# An antibody Fv against a Pyrobaculum aerophilum nucleotidyltransferase-domain protein

Target sequence: MSLVEKLRQVDWGAVGARLVILHGSALWKASPRDIDLVIYTDRDVEEVMLNAMEAVENVAGLPADVYAFGDVNEINCVLFLQAVANGVLIYNDLKGREVLIRAINVCNDYIIMREKVEFTKKFIKGVLRRVTQ

Starting Fv: VH: EVQLQESGPSLVKPSQTLSLTCSVTGDSISLDQWSWIRKFPGNKLEYMGYIVFVGFTFYHPSLKSRISITRDTSKNQHYLQLSSVTTEDTATYYCANNFGDYWGEGTLVTVSA VL: DIVLTQSPATLSVTPGDSVSLSCRASQSVGNFLHWYQQKSHESPRLLIKYTSYRASGIPSRFSGSGSGTDFTLSINSVETEDFGMYFCQQNSGLIRTFGGGTKLEIK

Modelled complex:
């Protein structure tokens, strides 16, 4: 049974997760040392992380490295978008799917805004260099 | 065994829209993330863009105003549209899965007046 | 976007030689660097994933190494079926890119 199949057997609702994405080295290493997960929950994040770690050890025999979030506006967008781009969806319920879509949109807007700020900083630095000669 | 096959016109006139289809056969339940890559004359590859498991797309910035990648999961197909083509878009076009393990055979598209 | 610079552009060798192909990234890509082979009239074939892990069915004469910005594909004892193009590719960023390629040809 593959790792993905094993992880999909977990009752993620009982864990408290509404979205679960597998990413990281477990997708490409023959003998991974841990299982990297991104999890959305509307419950206590640390409690759900611990539940997920136990569930993963039970089905896969490996420790889990869990990034869990409960607020889309405080998400680590670089980590999240990497998991979306290069990962595998393990589980989502209806709310989890809504949050997934919203988090992608929020994180895309964040990346665009960050690029605009970096351009402005470069422009301002160039102006300051010219006037302080 | 998963297999991918590109189809579409081999000759397109400048300013037209290039439209290609990638047909997927075999077990594709876990493979819903797909990419389009092209190879130019002179053996240069370009990663054009890809579609992820909820239908969002990520495109190379040089193509973002002209490219569209879409899919129809009921037909096990995904599509490339590239608008306003020029002779510089002449290339062999490939579809592939997100991990790069499965590739179509490629289809040569020539853009010529 | 992240630019991958491959060198040399062309490498002429005799079968049996051992060779190394270089790929340099314009910024760190961690280990999110992959190698493809493309022979004439064939689709690209994944050789090495994530810097150093051989894809299924790839002969052990192919190996990859490096980290961050500097990566190497090594071919120990080149065989006649190895001639063709070699490309590095990164998926560290959301914008995926290929290197310019190295042509491995018979001397």
């Amino acid at each position: 049974m593959s790792l993905v199949e094993k992880l999909r057997q977990v009752d993620w609702g009982a864990v408290g997760a509404r979205l679960v994405i597998l990413h990281g080295s477990a997708l490409w290493k023959a003998s991974p040392r841990d299982i990297d997960l991104v999890i959305y929950t509307d419950r206590d994040v640390e409690e759900v992380m611990l539940n997920a770690m136990e569930a993963v050890e039970n089905v896969a025999g490996l420790p889990a490295d869990v990034y869990a979030f409960g607020d889309v506006n405080e998400i680590n967008c670089v980590l999240f978008l990497q998991a979306v781009a290069n990962g595998v969806l393990i589980y989502n319920d209806l709310k989890g799917r809504e949050v997934l879509i919203r988090a992608i949109n929020v994180c895309n807007d964040y990346i665009i805004m960050r690029e605009k700020v970096e351009f402005t900083k470069k422009f301002i630095k160039g102006v300051l260099r010219r006037v302080t000669q | 065994e998963v297999q991918l096959q590109e189809s579409g016109p081999s000759l397109v006139k400048p300013s037209q829209t290039l439209s290609l289809t990638c047909s997927v056969t075999g077990d594709s339940i876990s493979l819903d993330q797909w990419s389009w890559i092209r190879k130019f004359p002179g053996n240069k590859l370009e990663y054009m863009g890809y579609i992820v498991f909820v239908g969002f797309t990520f495109y190379h910035p040089s193509l973002k105003s002209r490219i569209s990648i879409t899919r129809d999961t009921s037909k096990n197909q995904h599509y490339l549209q590239l608008s306003s083509v020029t002779t510089e878009d002449t290339a062999t076009y490939y579809c592939a899965n997100n991990f790069g393990d499965y590739w179509g055979e490629g289809t040569l598209v020539t853009v010529s007046a | 976007d992240i630019v991958l610079t491959q060198s040399p552009a062309t490498l002429s060798v005799t079968p049996g030689d051992s060779v190394s192909l270089s790929c340099r990234a314009s910024q760190s890509v961690g280990n999110f660097l992959h190698w493809y082979q493309q022979k004439s009239h064939e689709s690209p074939r994944l050789l090495i994933k994530y810097t150093s892990y051989r894809a299924s069915g790839i002969p052990s004469r192919f190996s990859g190494s490096g980290s961050g910005t500097d990566f190497t594909l090594s071919i120990n004892s080149v065989e006649t079926e190895d001639f063709g193009m070699y490309f590095c590719q990164q998926n560290s960023g959301l914008i995926r890119t290929f290197g310019g390629g190295t042509k491995l040809e018979i001397k």

The target is a polymerase beta nucleotidyltransferase domain-containing protein. Binder residues are marked HC (heavy chain) or LC (light chain) and numbered sequentially along each chain; unmarked residues belong to the target. All structures and effects on binding are computed, reflecting a prediction model's assessment of the interface rather than any measurement.

The site centers on the helical stretch L81 to N86 and the loop residue G87. CDR-H2 covers a hydrophobic patch formed by V84, strand residues I21 and L89, and helix residues L100, I101 and I104. CDR-L3 hydrogen bonds to Q82, A85 and N86, while CDR-L2 lies against W28 and K29.

## The W28 edge and the central helix

Step 1 makes two LC replacements, Y to M at position 53 and N to E at position 91. Predicted affinity decreases sharply. In the starting design, LC Y53 rests against W28 and K29, and LC N91 hydrogen bonds to Q82 and N86. The variant has no reliable docked arrangement, so neither replacement can be singled out.

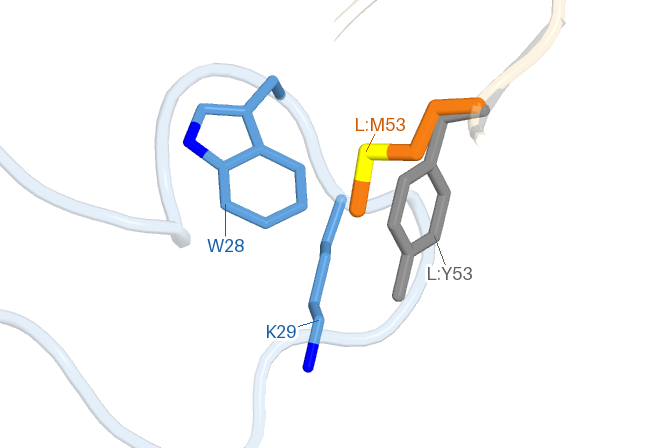
LC Y to M at position 53 near target W28 and K29, overlaid on the earlier pose, with the old side chain gray, the new one orange and target residues blue. Only one of the repeated predictions is pictured each time, with dashes for its possible hydrogen bonds; the text counts only contacts that most of the models share.

Step 2 pairs HC V to T at position 52 with LC Y to R at position 53, giving a much poorer predicted binder. Again the model cannot place the Fv with confidence. Threonine adds polarity where HC V52 touches V84, and arginine brings positive charge near K29; either could be unfavorable.

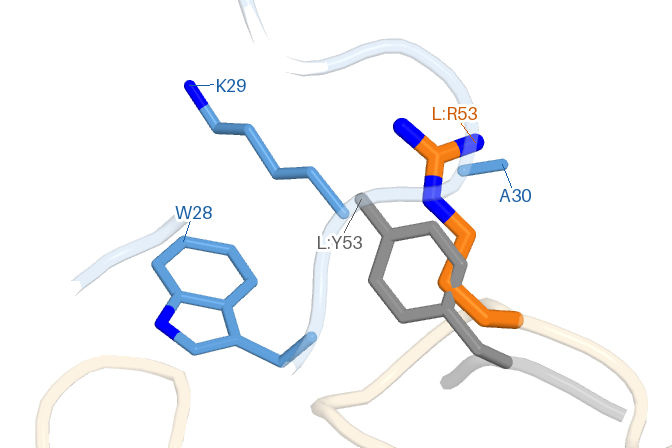
LC Y to R at position 53, with target W28, K29 and A30.

In step 3, LC R to Y at position 96 is expected to reduce affinity. Both side chains hydrogen bond from CDR-L3 to N86 and the A85 backbone, so the contacts do not explain the decline. Arginine's charge may suit the end of this helix better.

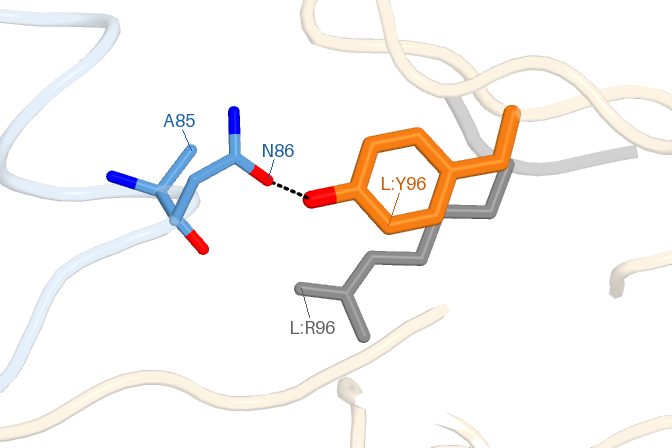
LC R to Y at position 96, with target A85 and N86.

## CDR-H2 and the surrounding contacts

Step 4 is HC V to E at position 54, and predicted affinity increases. Valine touches only L100. Glutamate keeps that contact, reaches L89, forms a salt bridge with R97 and hydrogen bonds to N92, apparently matching the polar rim of the hydrophobic patch. Nearby, HC F56 gains L100 and HC F58 gains V84, which HC V52 releases. This design becomes the running best.

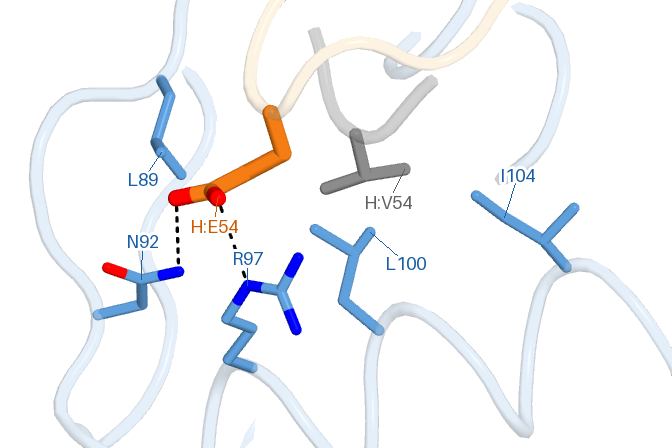
HC V to E at position 54, with target L89, N92, R97, L100 and I104.

With HC F to L at position 53 and LC K to S at position 49, step 5 is predicted to bind far more weakly. HC F53 nestles among I21, V84, G87, V88, L89 and L100, whereas leucine misses G87 and L100. Serine gives up the framework lysine's packing and backbone hydrogen bond with W28, and HC E54 loses N92. Any of these losses may contribute.

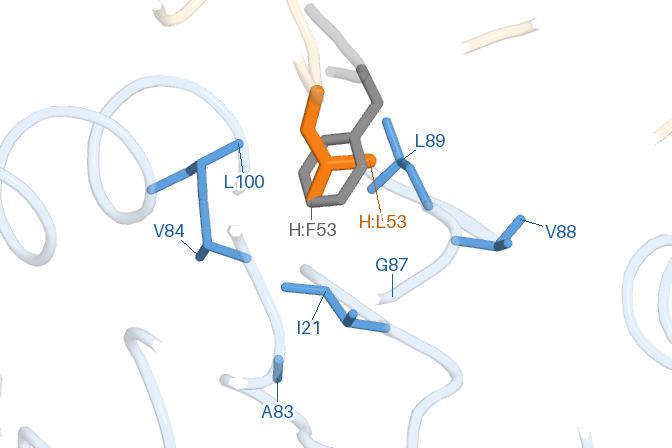
HC F to L at position 53, with target I21, A83, V84, G87, V88, L89 and L100.

Step 6 combines HC L to S at position 31 with LC R to Y at position 96. The pair is expected to reduce affinity greatly, and no trustworthy pose emerges. HC L31, in CDR-H1, has no persistent target contact, while LC R96 bonds to A85 and N86. The tyrosine is already unfavorable alone in step 3; the serine's share is unclear.

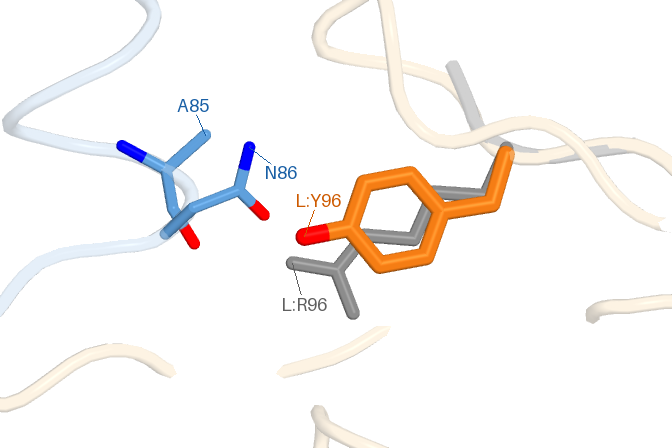
LC R to Y at position 96 near target A85 and N86, overlaid on the earlier pose.

Step 7, LC Y to K at position 50, yields a poorer predicted binder. Both residues lie against W28, but a flexible, charged lysine plausibly makes a less suitable partner for the indole ring.

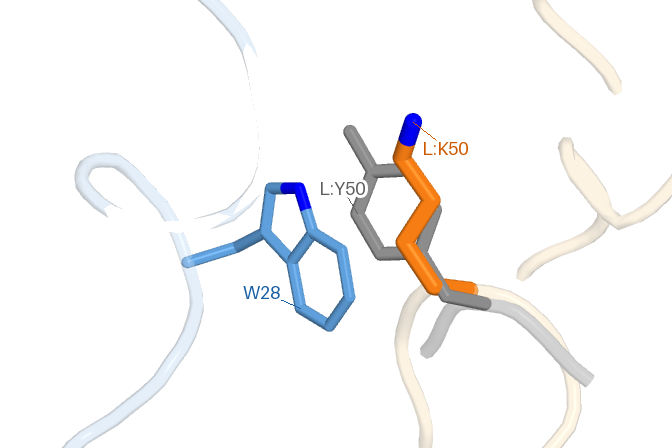
LC Y to K at position 50, with target W28.

Step 8 makes the HC replacements Y to F at position 50 and F to W at position 53. Predicted affinity decreases. HC position 50 still touches A85, and tryptophan retains the pocket contacts except G87. HC F99 loses L27, and LC K49 loses its hydrogen bond to W28. The larger ring may shift the fit, though the missing hydroxyl could also matter.

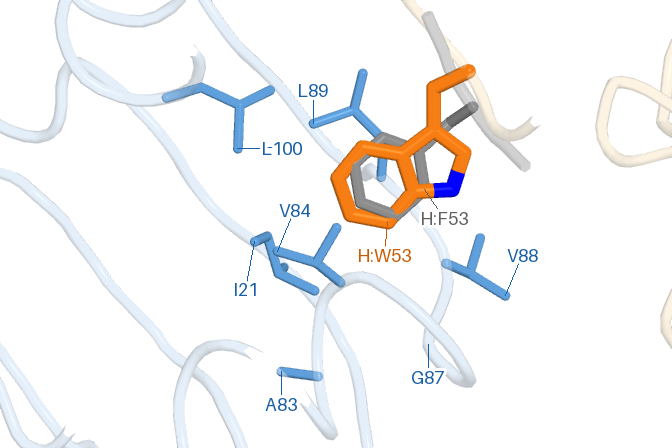
HC F to W at position 53, with target I21, A83, V84, G87, V88, L89 and L100.

HC F to I at position 53 and LC N to D at position 31 make step 9 a far poorer predicted binder. Isoleucine reaches only L89 and L100, and the hydrogen bonds from HC E54 to N92 and LC K49 to W28 disappear. LC position 31 has no lasting contact in either form, making an underfilled pocket the likelier cause.

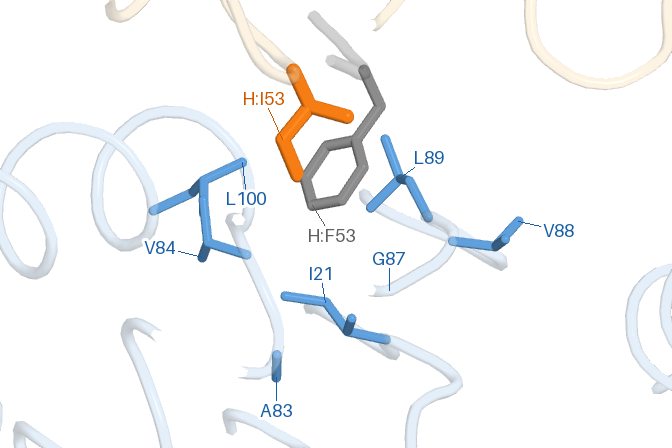
HC F to I at position 53, with target I21, A83, V84, G87, V88, L89 and L100.

## The third loops and the flanking surfaces

Step 10 brings HC N to Q at position 98 and LC L to V at position 94, which together are expected to enhance affinity. In the running best, the CDR-H3 asparagine only grazes A85; the longer glutamine hydrogen bonds to the N86 and G87 backbone. Valine preserves leucine's contact with L81, while LC K49 stops packing against W28. The new bonds may explain the gain, but neither replacement is tested alone. Both carry forward.

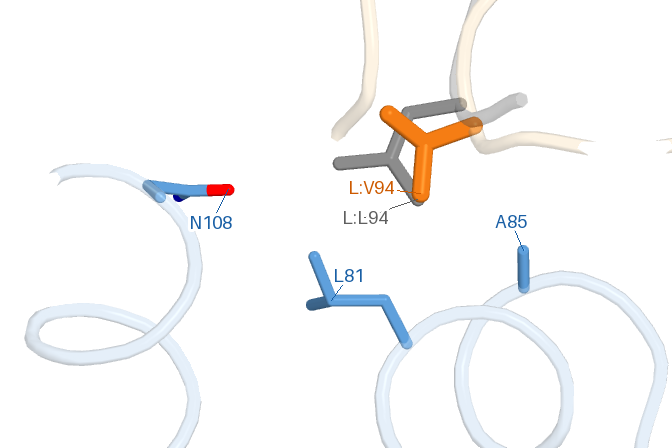
LC L to V at position 94, with target L81, A85 and N108.

Step 11, HC F to I at position 56 with LC Y to E at position 53, is predicted to bind more tightly. Isoleucine keeps L100, I101 and I104 and adds V84, suggesting a good fit to this aliphatic surface. Glutamate stays against W28 but loses tyrosine's contact with K29, forming no salt bridge there. The pair shares the credit and enters the running best.

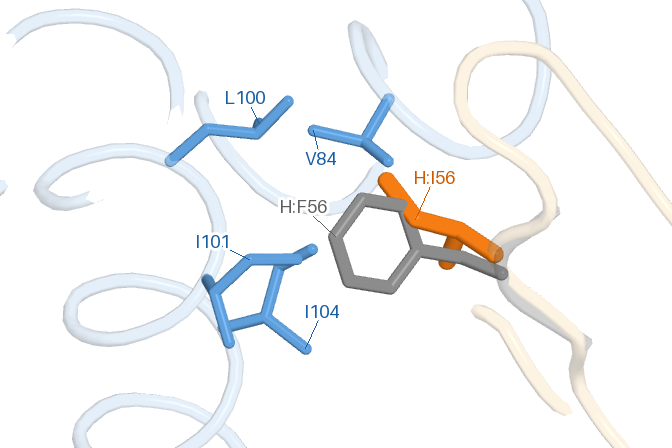
HC F to I at position 56, with target V84, L100, I101 and I104.

In step 12, the HC replacements are F to V at position 53 and F to I at position 58. Predicted affinity falls steeply. Valine merely brushes L89 and L100, and isoleucine loses the ring's contacts with V84 and A85. The Fv shifts, pulling HC E54 from L89, N92 and L100. New polar contacts, including a salt bridge from HC D32 to R8, apparently cannot compensate.

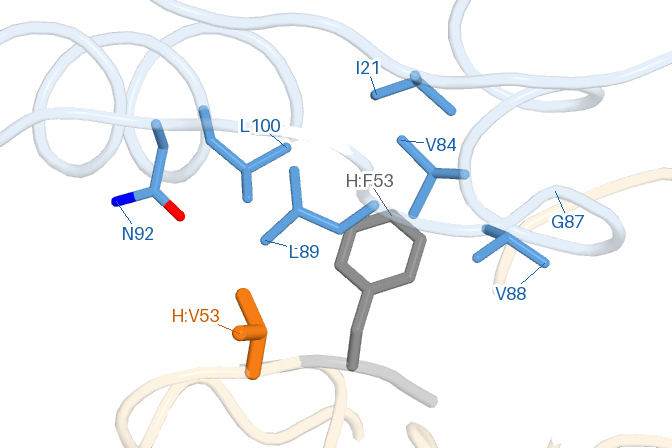
HC F to V at position 53, with target I21, V84, G87, V88, L89, N92 and L100.

Step 13 makes the LC replacements F to R at position 32 and Y to V at position 50, leaving predicted affinity about the same. Arginine maintains the contact with Q82, and valine touches K29 as well as W28. As the pose moves, HC F99 and LC H34 gain W28, while LC E53 loses it and HC E54 loses L89. These exchanges seem to balance, and the running best stands.

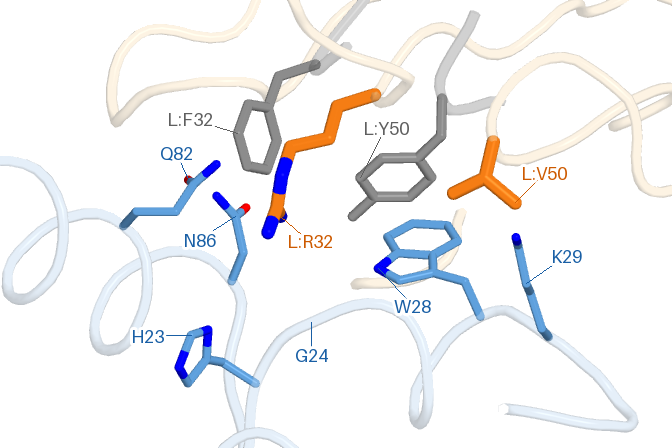
LC F to R at position 32 and Y to V at position 50, with target H23, G24, W28, K29, Q82 and N86.

## The I21 pocket, the helix end and W28

Step 14, HC F to Y at position 53, is predicted to bind more weakly. Tyrosine gains hydrogen bonds to the A83 and V84 backbone but loses phenylalanine's contact with I21. Accommodating the hydroxyl in this nonpolar pocket probably costs more than the bonds return.

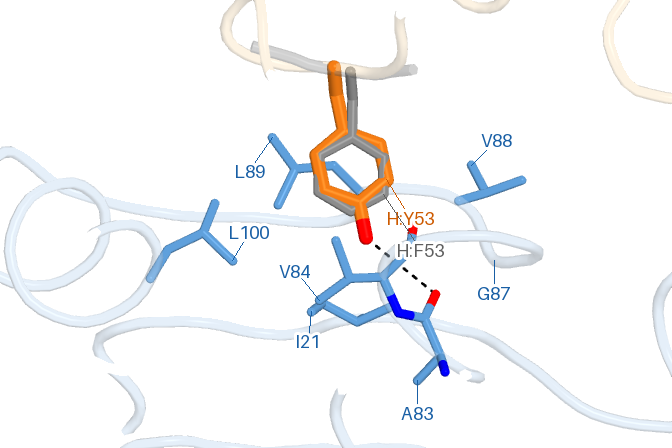
HC F to Y at position 53, with target I21, A83, V84, G87, V88, L89 and L100.

For step 15, LC F to L at position 32 accompanies LC R to A at position 96, and predicted affinity decreases greatly. Leucine loses the ring's contact with Q82, and alanine cannot supply arginine's hydrogen bonds to A85 and N86. Both loosen the modelled hold on the central helix, in unknown proportions.

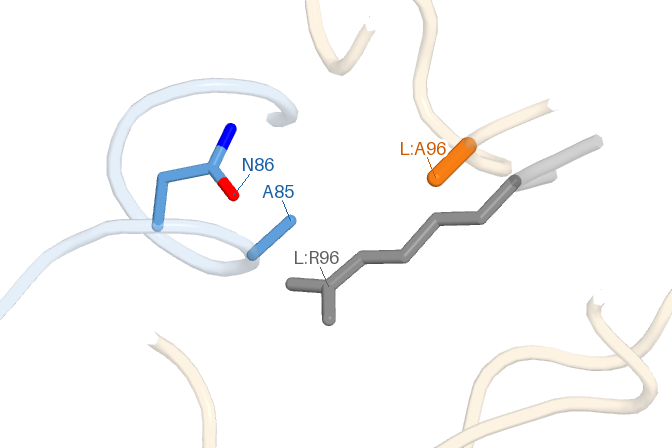
LC R to A at position 96, with target A85 and N86.

Step 16 is HC Q to H at position 98, with little change in predicted affinity. Glutamine's backbone partner, G87 in the running best, is exchanged for A85, perhaps an even trade. Glutamine stays.

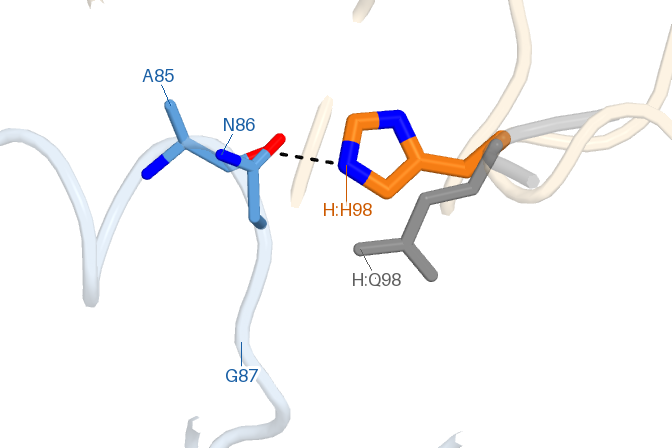
HC Q to H at position 98, with target A85, N86 and G87.

In step 17, LC Y to I at position 50 gives a comparable predicted binder. Isoleucine keeps W28 and adds S25, suggesting that a ring is dispensable here. Gains elsewhere, such as HC D32 pairing with R8, come with lost contacts from HC E54 to L89, LC F32 to Q82 and LC E53 to W28. Tyrosine is retained.

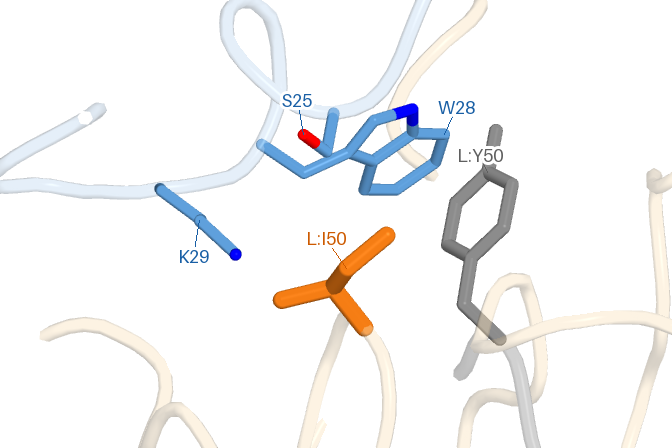
LC Y to I at position 50, with target S25, W28 and K29.

## The complete interface

The best design overall comes from step 11 and carries HC E54, I56 and Q98 with LC E53 and V94. It has a confidently modelled interface and is predicted to bind far more tightly than the starting Fv.

Final Fv: VH: EVQLQESGPSLVKPSQTLSLTCSVTGDSISLDQWSWIRKFPGNKLEYMGYIVFEGITFYHPSLKSRISITRDTSKNQHYLQLSSVTTEDTATYYCANQFGDYWGEGTLVTVSA VL: DIVLTQSPATLSVTPGDSVSLSCRASQSVGNFLHWYQQKSHESPRLLIKYTSERASGIPSRFSGSGSGTDFTLSINSVETEDFGMYFCQQNSGVIRTFGGGTKLEIK

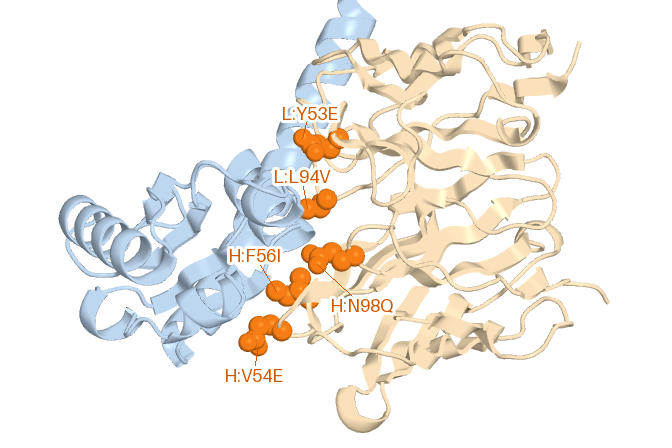
The final complex, with the target pale blue, the binder pale orange and side chains that differ from the start as orange spheres.

The predictions favor a hydrophobic CDR-H2 with an acidic edge. Phenylalanine at HC 53 fills the pocket between I21, V84 and L89; every design with a smaller, larger or more polar residue there fares worse, though only tyrosine is tested alone. Glutamate at HC 54 engages R97 and N92, giving the clearest individual gain. HC I56 and F58 cover the adjoining nonpolar surface.

Around A85 to G87, the predictions favor hydrogen-bonding side chains: arginine at LC 96, glutamine or histidine at HC 98, and the retained asparagine at LC 91. Beside W28, LC 50 accepts tyrosine or isoleucine, and LC 53 accommodates glutamate. The main things to avoid are lysine at LC 50, giving up LC R96, and trading the fit of HC F53 for extra polar contacts.